Mutating a minibinder against ribosomal protein eL31

The starting design was an 86-residue minibinder that rested its second and third helices against archaeal eL31, a protein of the large ribosomal subunit. Nothing was measured in a lab; every structure and outcome was computed.

Target sequence: MSEAKPVEERIYTVPLGRAWTAPKYRRAEKALSVLRAFVERHMKPASIVIDPRVNEAVWKRGIQKPPRRIRVRLSRDEDGAVTVALAEEAGS

Starting binder: GKSLMELAKDFVRDAIEEARKRPVEATPEDVSRFLYERLKVFKEKNGLSKVKALAVYNLVFDTFVRFHRENPGASLEDFLYFFLRQ

Modelled complex:
């Protein structure tokens, strides 16, 4: 079922390198925290939801090896919820 | 309507039934994939919007990550029952 069109949509390459300063067993978690903080600063969302495929990309190499950057599409809806999806998977 | 936590518990109850039928290794990658598979079915069954379904998934998976860190030997089923006690 399709949702209404987003009010605002932006594509960013989000640097996640700061996650690598966390203890090894928390790096992937930190990467998602860094991503959420980026979204807060750039989109000022009422809420943030992350597409599972973004989680998969962050956890792909295990807990200790998140990507150094991730290219995402940030879509705000009428209620201010921002959905974080992989930029390459726009349209699906 | 139901609160997000109530929806998440319903989702977990549905997921427990499937978790009992087949083994899923309790790694973040495998649990993420399992929960996403179950989420698609749950979303359709309950008529949830995409945003609401993703919020349910995010709540359950984020809780799993914390649980897994603190309980590295625990099974997926152990986590699912832990979640229901929240």

Helix 3 made most of the contacts. Its Val51, Leu54, Tyr57 and Asn58 lay along the target from Val49 to Pro52, while its Phe61 and Val65 met target Trp59. Binder Asp62 and Arg69 formed salt bridges with target Arg36 and Glu29, respectively. From helix 2, Pro28 touched target Trp59 and Tyr36 covered target Pro52.

With p.Lys43Leu in the binder, predicted affinity was about unchanged. Neither lysine nor leucine at this helix 2 position kept hold of the target. The starting design remained the incumbent, the best so far and the base for the next mutation.

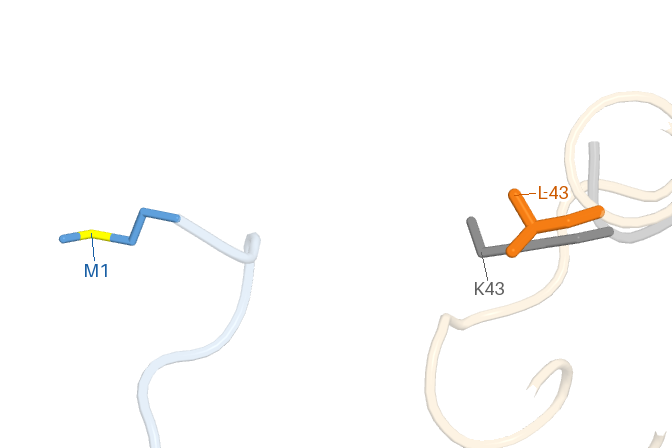
The p.Lys43Leu site, with the old side chain in gray, the new one in orange and target Met1 in blue. Each close-up shows one of several predicted models, with close polar atoms joined by dashes; some don't hold up in repeat predictions, and the text doesn't count them.

Next came p.Arg33Lys/p.Phe61Tyr/p.Asp62Tyr, likely a poorer binder than the incumbent. Tyr62 traded the salt bridge for packing on target Leu32 and a hydrogen bond to target Asn55. Tyr61 lost target Trp59, while position 33 still only grazed target Glu56. Either lost contact could have mattered.

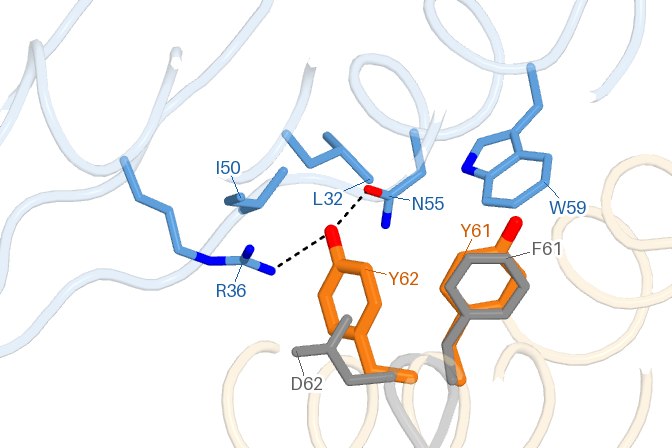
Mutations p.Phe61Tyr/p.Asp62Tyr among target Leu32, Arg36, Asn55 and Trp59.

Modelled binding after p.Tyr36Phe remained comparable. Both rings lay against target Pro52, suggesting that the tyrosine hydroxyl added little. The mutation was not kept.

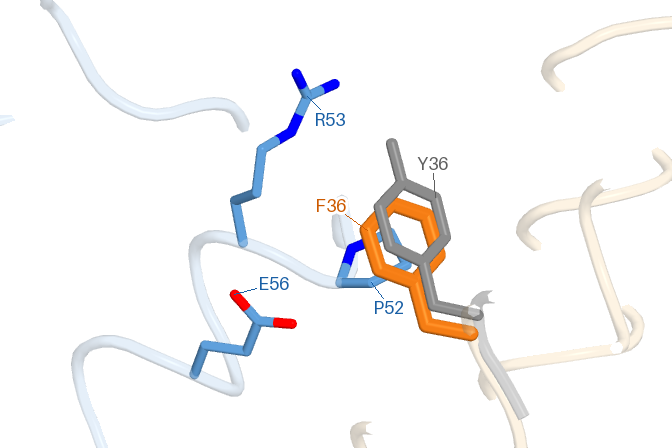
Mutation p.Tyr36Phe beside target Pro52, Arg53 and Glu56.

For p.Tyr36Phe/p.Phe61Asp/p.Arg69Leu, the computed verdict was strongly detrimental, and the binder could not be placed reliably. Since Phe36 had been tolerated alone, suspicion fell on the other two: one put a charge where a ring had met target Trp59, and the other removed the partner of target Glu29.

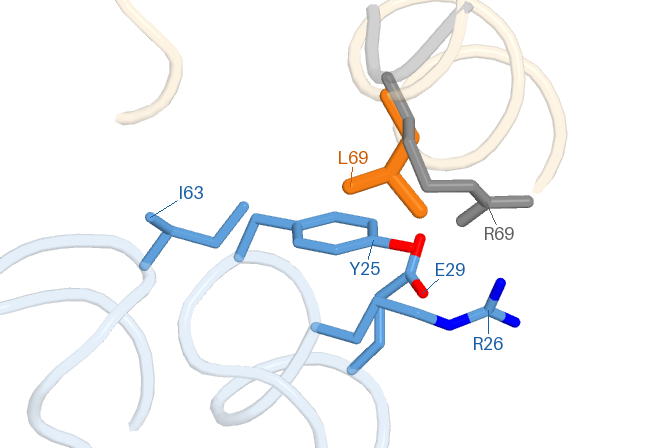
Mutation p.Arg69Leu, overlaid on the earlier pose, with target Tyr25, Arg26 and Glu29.

The p.Arg33Lys/p.Phe61Tyr/p.Arg69Thr design probably bound worse, according to the prediction. This time Tyr61 kept both of phenylalanine's partners, and Lys33 again changed little. The short, neutral Thr69 touched target Tyr25 but lost target Arg26 and Glu29, and binder Val65 also left that glutamate. These losses were a plausible cause, though not an isolated one.

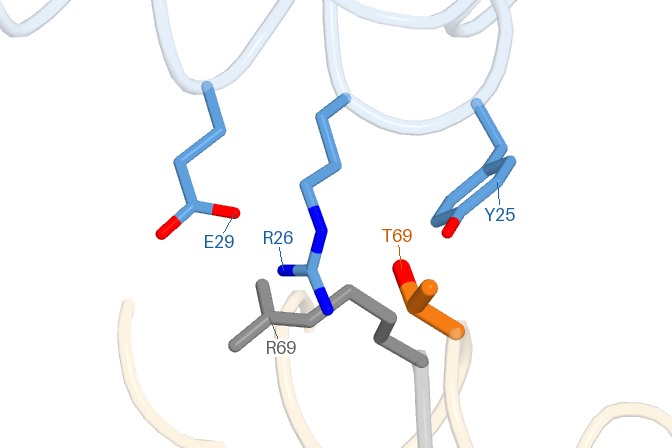
Mutation p.Arg69Thr near target Tyr25, Arg26 and Glu29.

Following p.Asp62Leu, the binder was expected to hold the target far less tightly, and no dependable bound arrangement emerged. Leucine is close to aspartate in shape but cannot pair with the charge of target Arg36, so this single change pointed to that salt bridge as an anchor.

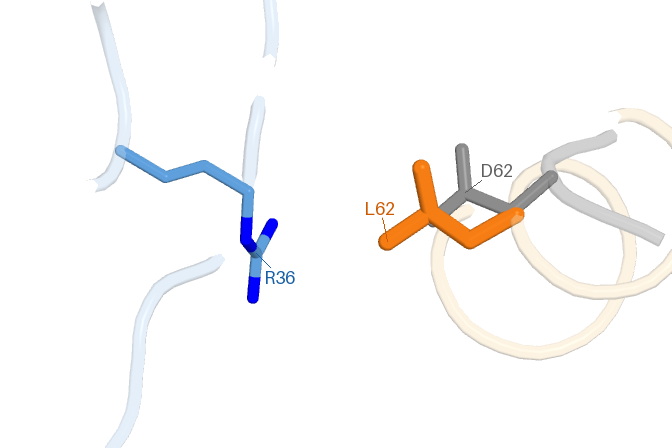
Mutation p.Asp62Leu with target Arg36.

Once p.Glu29Tyr was in the sequence, predicted affinity was much higher. The binder's glutamate on helix 2 had only brushed target Lys60, whereas tyrosine settled against target Glu56, Trp59 and Lys60. A broad ring can cover both a tryptophan and the carbon stems of charged side chains, which probably explained the gain. Binder Arg33 also reached target Glu56, while binder Arg69 left target Tyr25. This design became the incumbent.

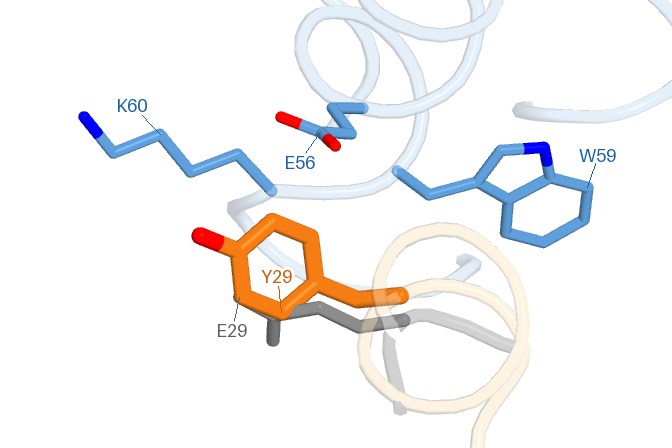
Mutation p.Glu29Tyr with target Glu56, Trp59 and Lys60.

Putting p.Leu54Ser/p.Tyr57Met/p.Asp62Gly into helix 3 gave a much poorer predicted binder, with no trustworthy placement. The mutations replaced two side chains that had covered target Pro52 and removed the acid facing target Arg36. Losing that acid may have sufficed, and glycine also tends to destabilize helices.

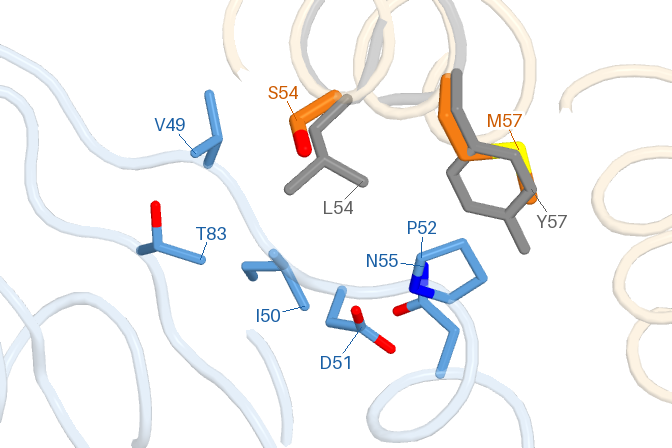
Mutations p.Leu54Ser/p.Tyr57Met, overlaid on the earlier pose, with target Val49, Asp51, Pro52 and Asn55.

After p.Glu25Ser, computed binding stayed comparable. This binder loop position had no lasting target contact with either side chain, and the incumbent stood.

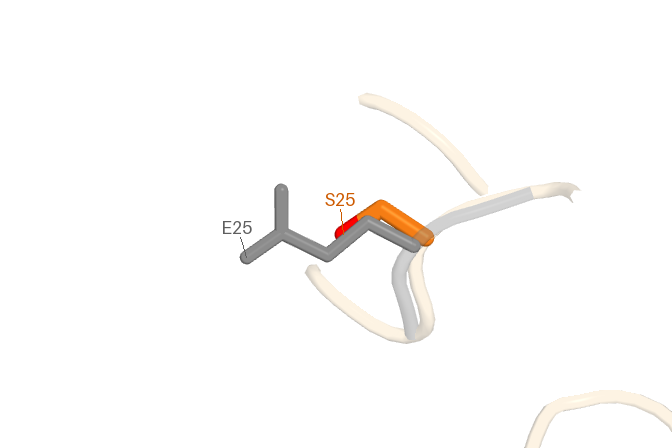
Mutation p.Glu25Ser, with no target residue close enough to draw.

The prediction for p.Ser32Asn/p.Tyr36Arg/p.Lys43Ala came out beneficial. On helix 2, Asn32 hydrogen-bonded to the backbone of target Pro52, which the shorter serine had scarcely reached. Binder Arg36 still covered that proline, despite the like charge of target Arg53 nearby, and Ala43 stayed out of contact. Elsewhere, binder Arg33 formed a salt bridge with target Glu56, binder Tyr57 hydrogen-bonded to target Asn55, and binder Lys50 met target Glu3. The added polar contacts may have helped, but no mutation could be credited alone. All three joined Tyr29 in the new incumbent.

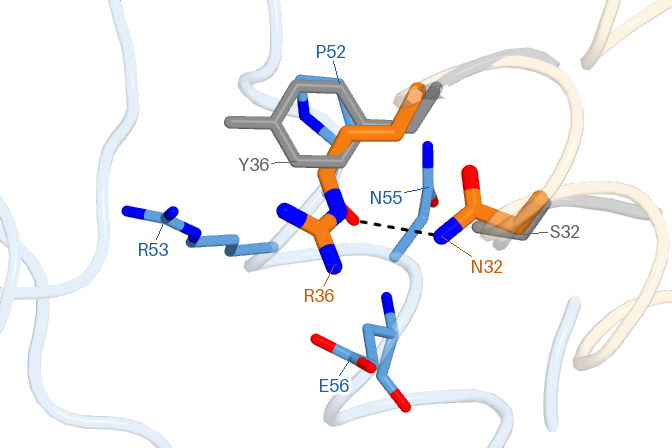
Mutations p.Ser32Asn/p.Tyr36Arg beside target Pro52, Arg53, Asn55 and Glu56.

The p.Asn32Glu/p.Ser49Arg/p.Tyr57Met design was predicted to bind far worse, and its position on the target was uncertain. Binder Ser49 had been an unengaged loop residue, so the likelier causes were replacing two hydrogen-bonding side chains and bringing an acid near target Glu56.

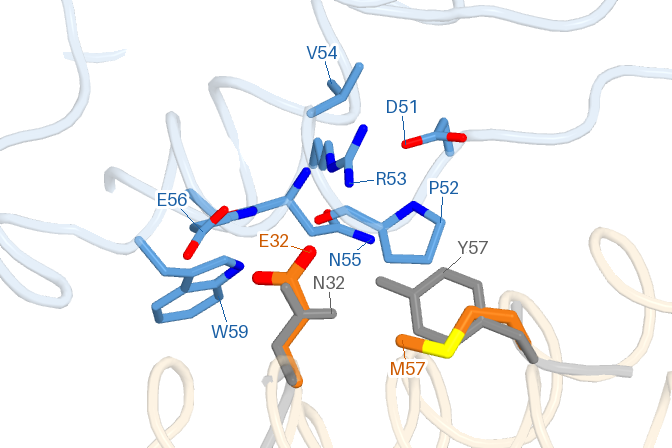
Mutations p.Asn32Glu/p.Tyr57Met, overlaid on the earlier pose, with target Pro52, Asn55 and Glu56.

Following p.Asn32Arg/p.Phe61Leu/p.Asp62Ser, much looser binding was expected, with no credible complex to inspect. The old side chains had supplied a backbone hydrogen bond, aromatic packing and a salt bridge, and their separate shares of the loss could not be told apart.

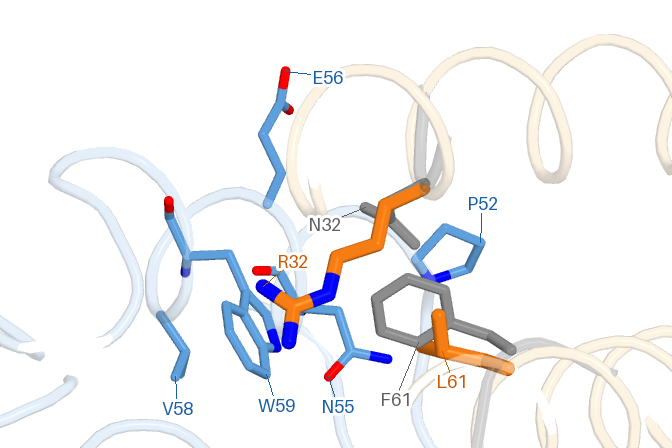
Mutations p.Asn32Arg/p.Phe61Leu, overlaid on the earlier pose, with target Pro52, Asn55 and Trp59.

With p.Phe61Ser alone, predicted affinity was lower. The small serine lost target Trp59 and only skimmed target Asn55. New contacts appeared, including binder Pro28 with target Ile63 and a salt bridge from binder Arg36 to target Glu56, but apparently did not make up for the missing ring.

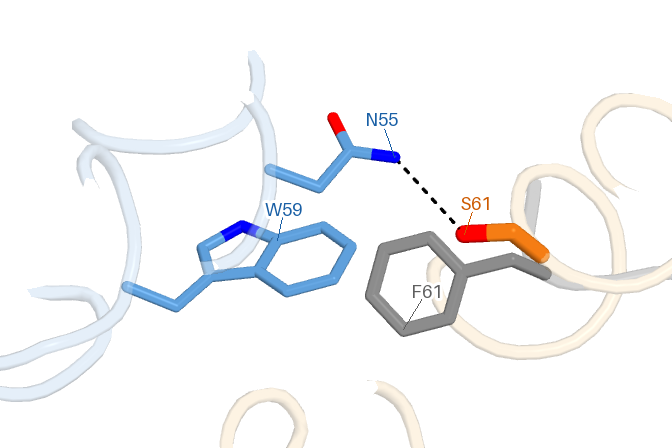
Mutation p.Phe61Ser with target Asn55 and Trp59.

Introducing p.Leu48Met left the binder on par with the incumbent in the prediction. The loop leucine had made only glancing contact with target Met1, so little was lost when methionine made no stable one. The mutation was not kept.

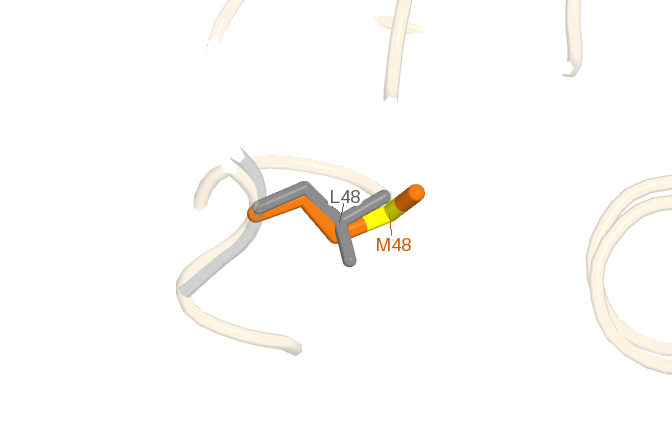
Mutation p.Leu48Met, with no target residue within drawing range.

Modelled binding after p.Lys50Glu also remained comparable. This helix 3 residue gave up target Glu3 and placed a negative charge near target Asp51. That looked unfavorable, so the contacts did not readily explain the tolerance. Lys50 stayed.

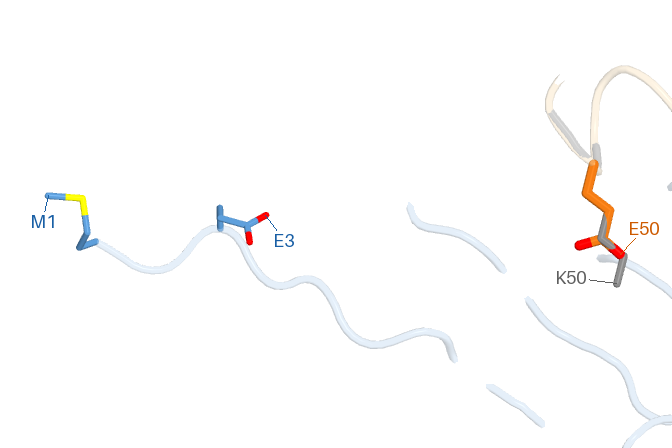
Mutation p.Lys50Glu near target Met1 and Glu3.

For p.Lys50Gln, the computed effect was inconsequential, and the incumbent held. Glutamine found no regular partner, and binder Leu54 slipped off target Pro52. With positive, negative and neutral side chains faring alike, position 50 seemed peripheral.

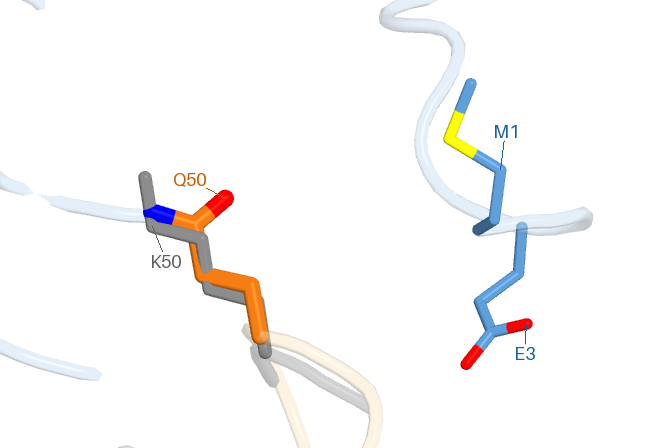
Mutation p.Lys50Gln near target Met1 and Glu3.

The p.Arg36His/p.Leu48Tyr/p.Lys50His design was predicted to bind about equally and was not adopted. His36 lay against target Pro52 and Arg53 without arginine's like-charge pairing. Tyr48 had no settled contact, and His50 only brushed the target. Easing that repulsion brought no evident gain in this combination.

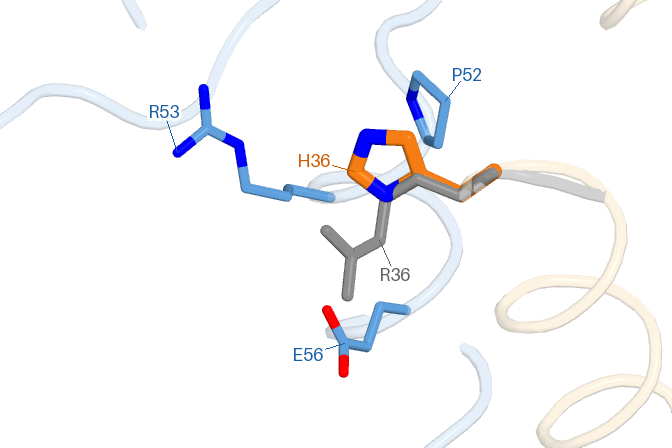
Mutation p.Arg36His beside target Pro52, Arg53 and Glu56.

Following p.Ala53Tyr/p.Val65Ile/p.Arg69Tyr, the binder was expected to bind far less tightly. Tyr69 hydrogen-bonded to the backbone of target Tyr25 and touched target Ile63, but gave up the salt bridge to target Glu29. Ile65 lost that glutamate too, keeping target Trp59, and Tyr53 stayed unengaged. Binder Lys50, Val51 and Leu54 also lost contacts, suggesting that the mutations together disturbed the seating of helix 3.

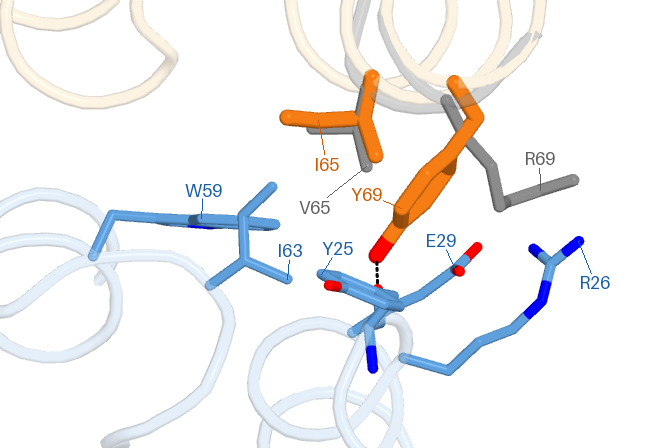
Mutations p.Val65Ile/p.Arg69Tyr among target Tyr25, Arg26, Glu29, Trp59 and Ile63.

Once p.Leu54Phe was in place, predicted affinity was essentially unchanged. The larger ring kept target Val49 and Pro52 and added target Asp51 and Thr83, polar neighbors that perhaps offered a hydrophobic ring little. Leucine was retained.

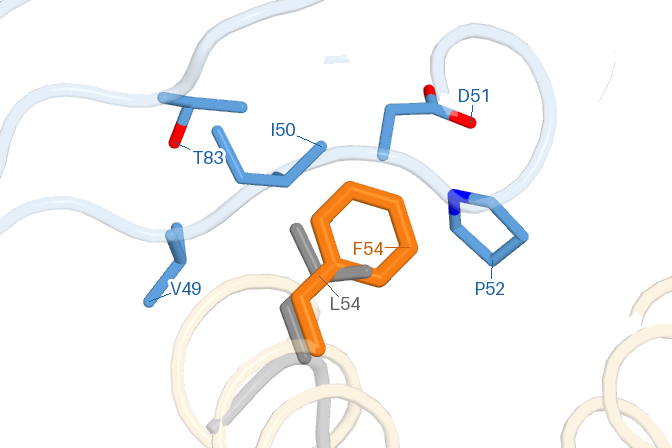
Mutation p.Leu54Phe with target Val49, Asp51, Pro52 and Thr83.

The best design overall carried p.Glu29Tyr/p.Ser32Asn/p.Tyr36Arg/p.Lys43Ala. It had a confidently modelled interface and was predicted to bind far better than the start.

Final binder: GKSLMELAKDFVRDAIEEARKRPVEATPYDVNRFLRERLKVFAEKNGLSKVKALAVYNLVFDTFVRFHRENPGASLEDFLYFFLRQ

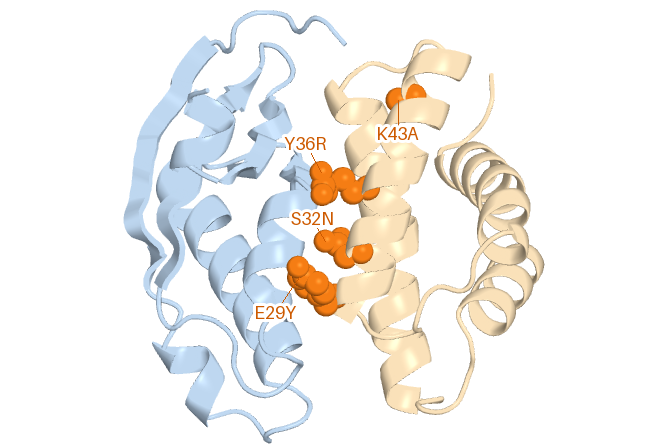
The final complex, with the target in pale blue, the binder in pale orange and side chains that differ from the start as orange spheres.

The predictions favored aromatic cover for target Trp59, from tyrosine at binder position 29 and phenylalanine at 61, together with aspartate at 62 to pair with target Arg36. Single mutations supported all three choices. They also leaned toward binder Asn32 and Tyr57 for hydrogen bonds to target Pro52 and Asn55, and binder Arg69 opposite target Glu29, though these changed only in combinations. Binder position 36 covered target Pro52 with either a ring or arginine, and position 54 accepted leucine or phenylalanine.

Binder positions 25, 43, 48 and 50 tolerated the single mutations tried but offered no predicted gain. The changes to avoid were removing the acid at 62, shrinking the ring at 61 to a small polar group and, less certainly, giving up the positive charge at 69 or the hydrogen bonds at 32 and 57.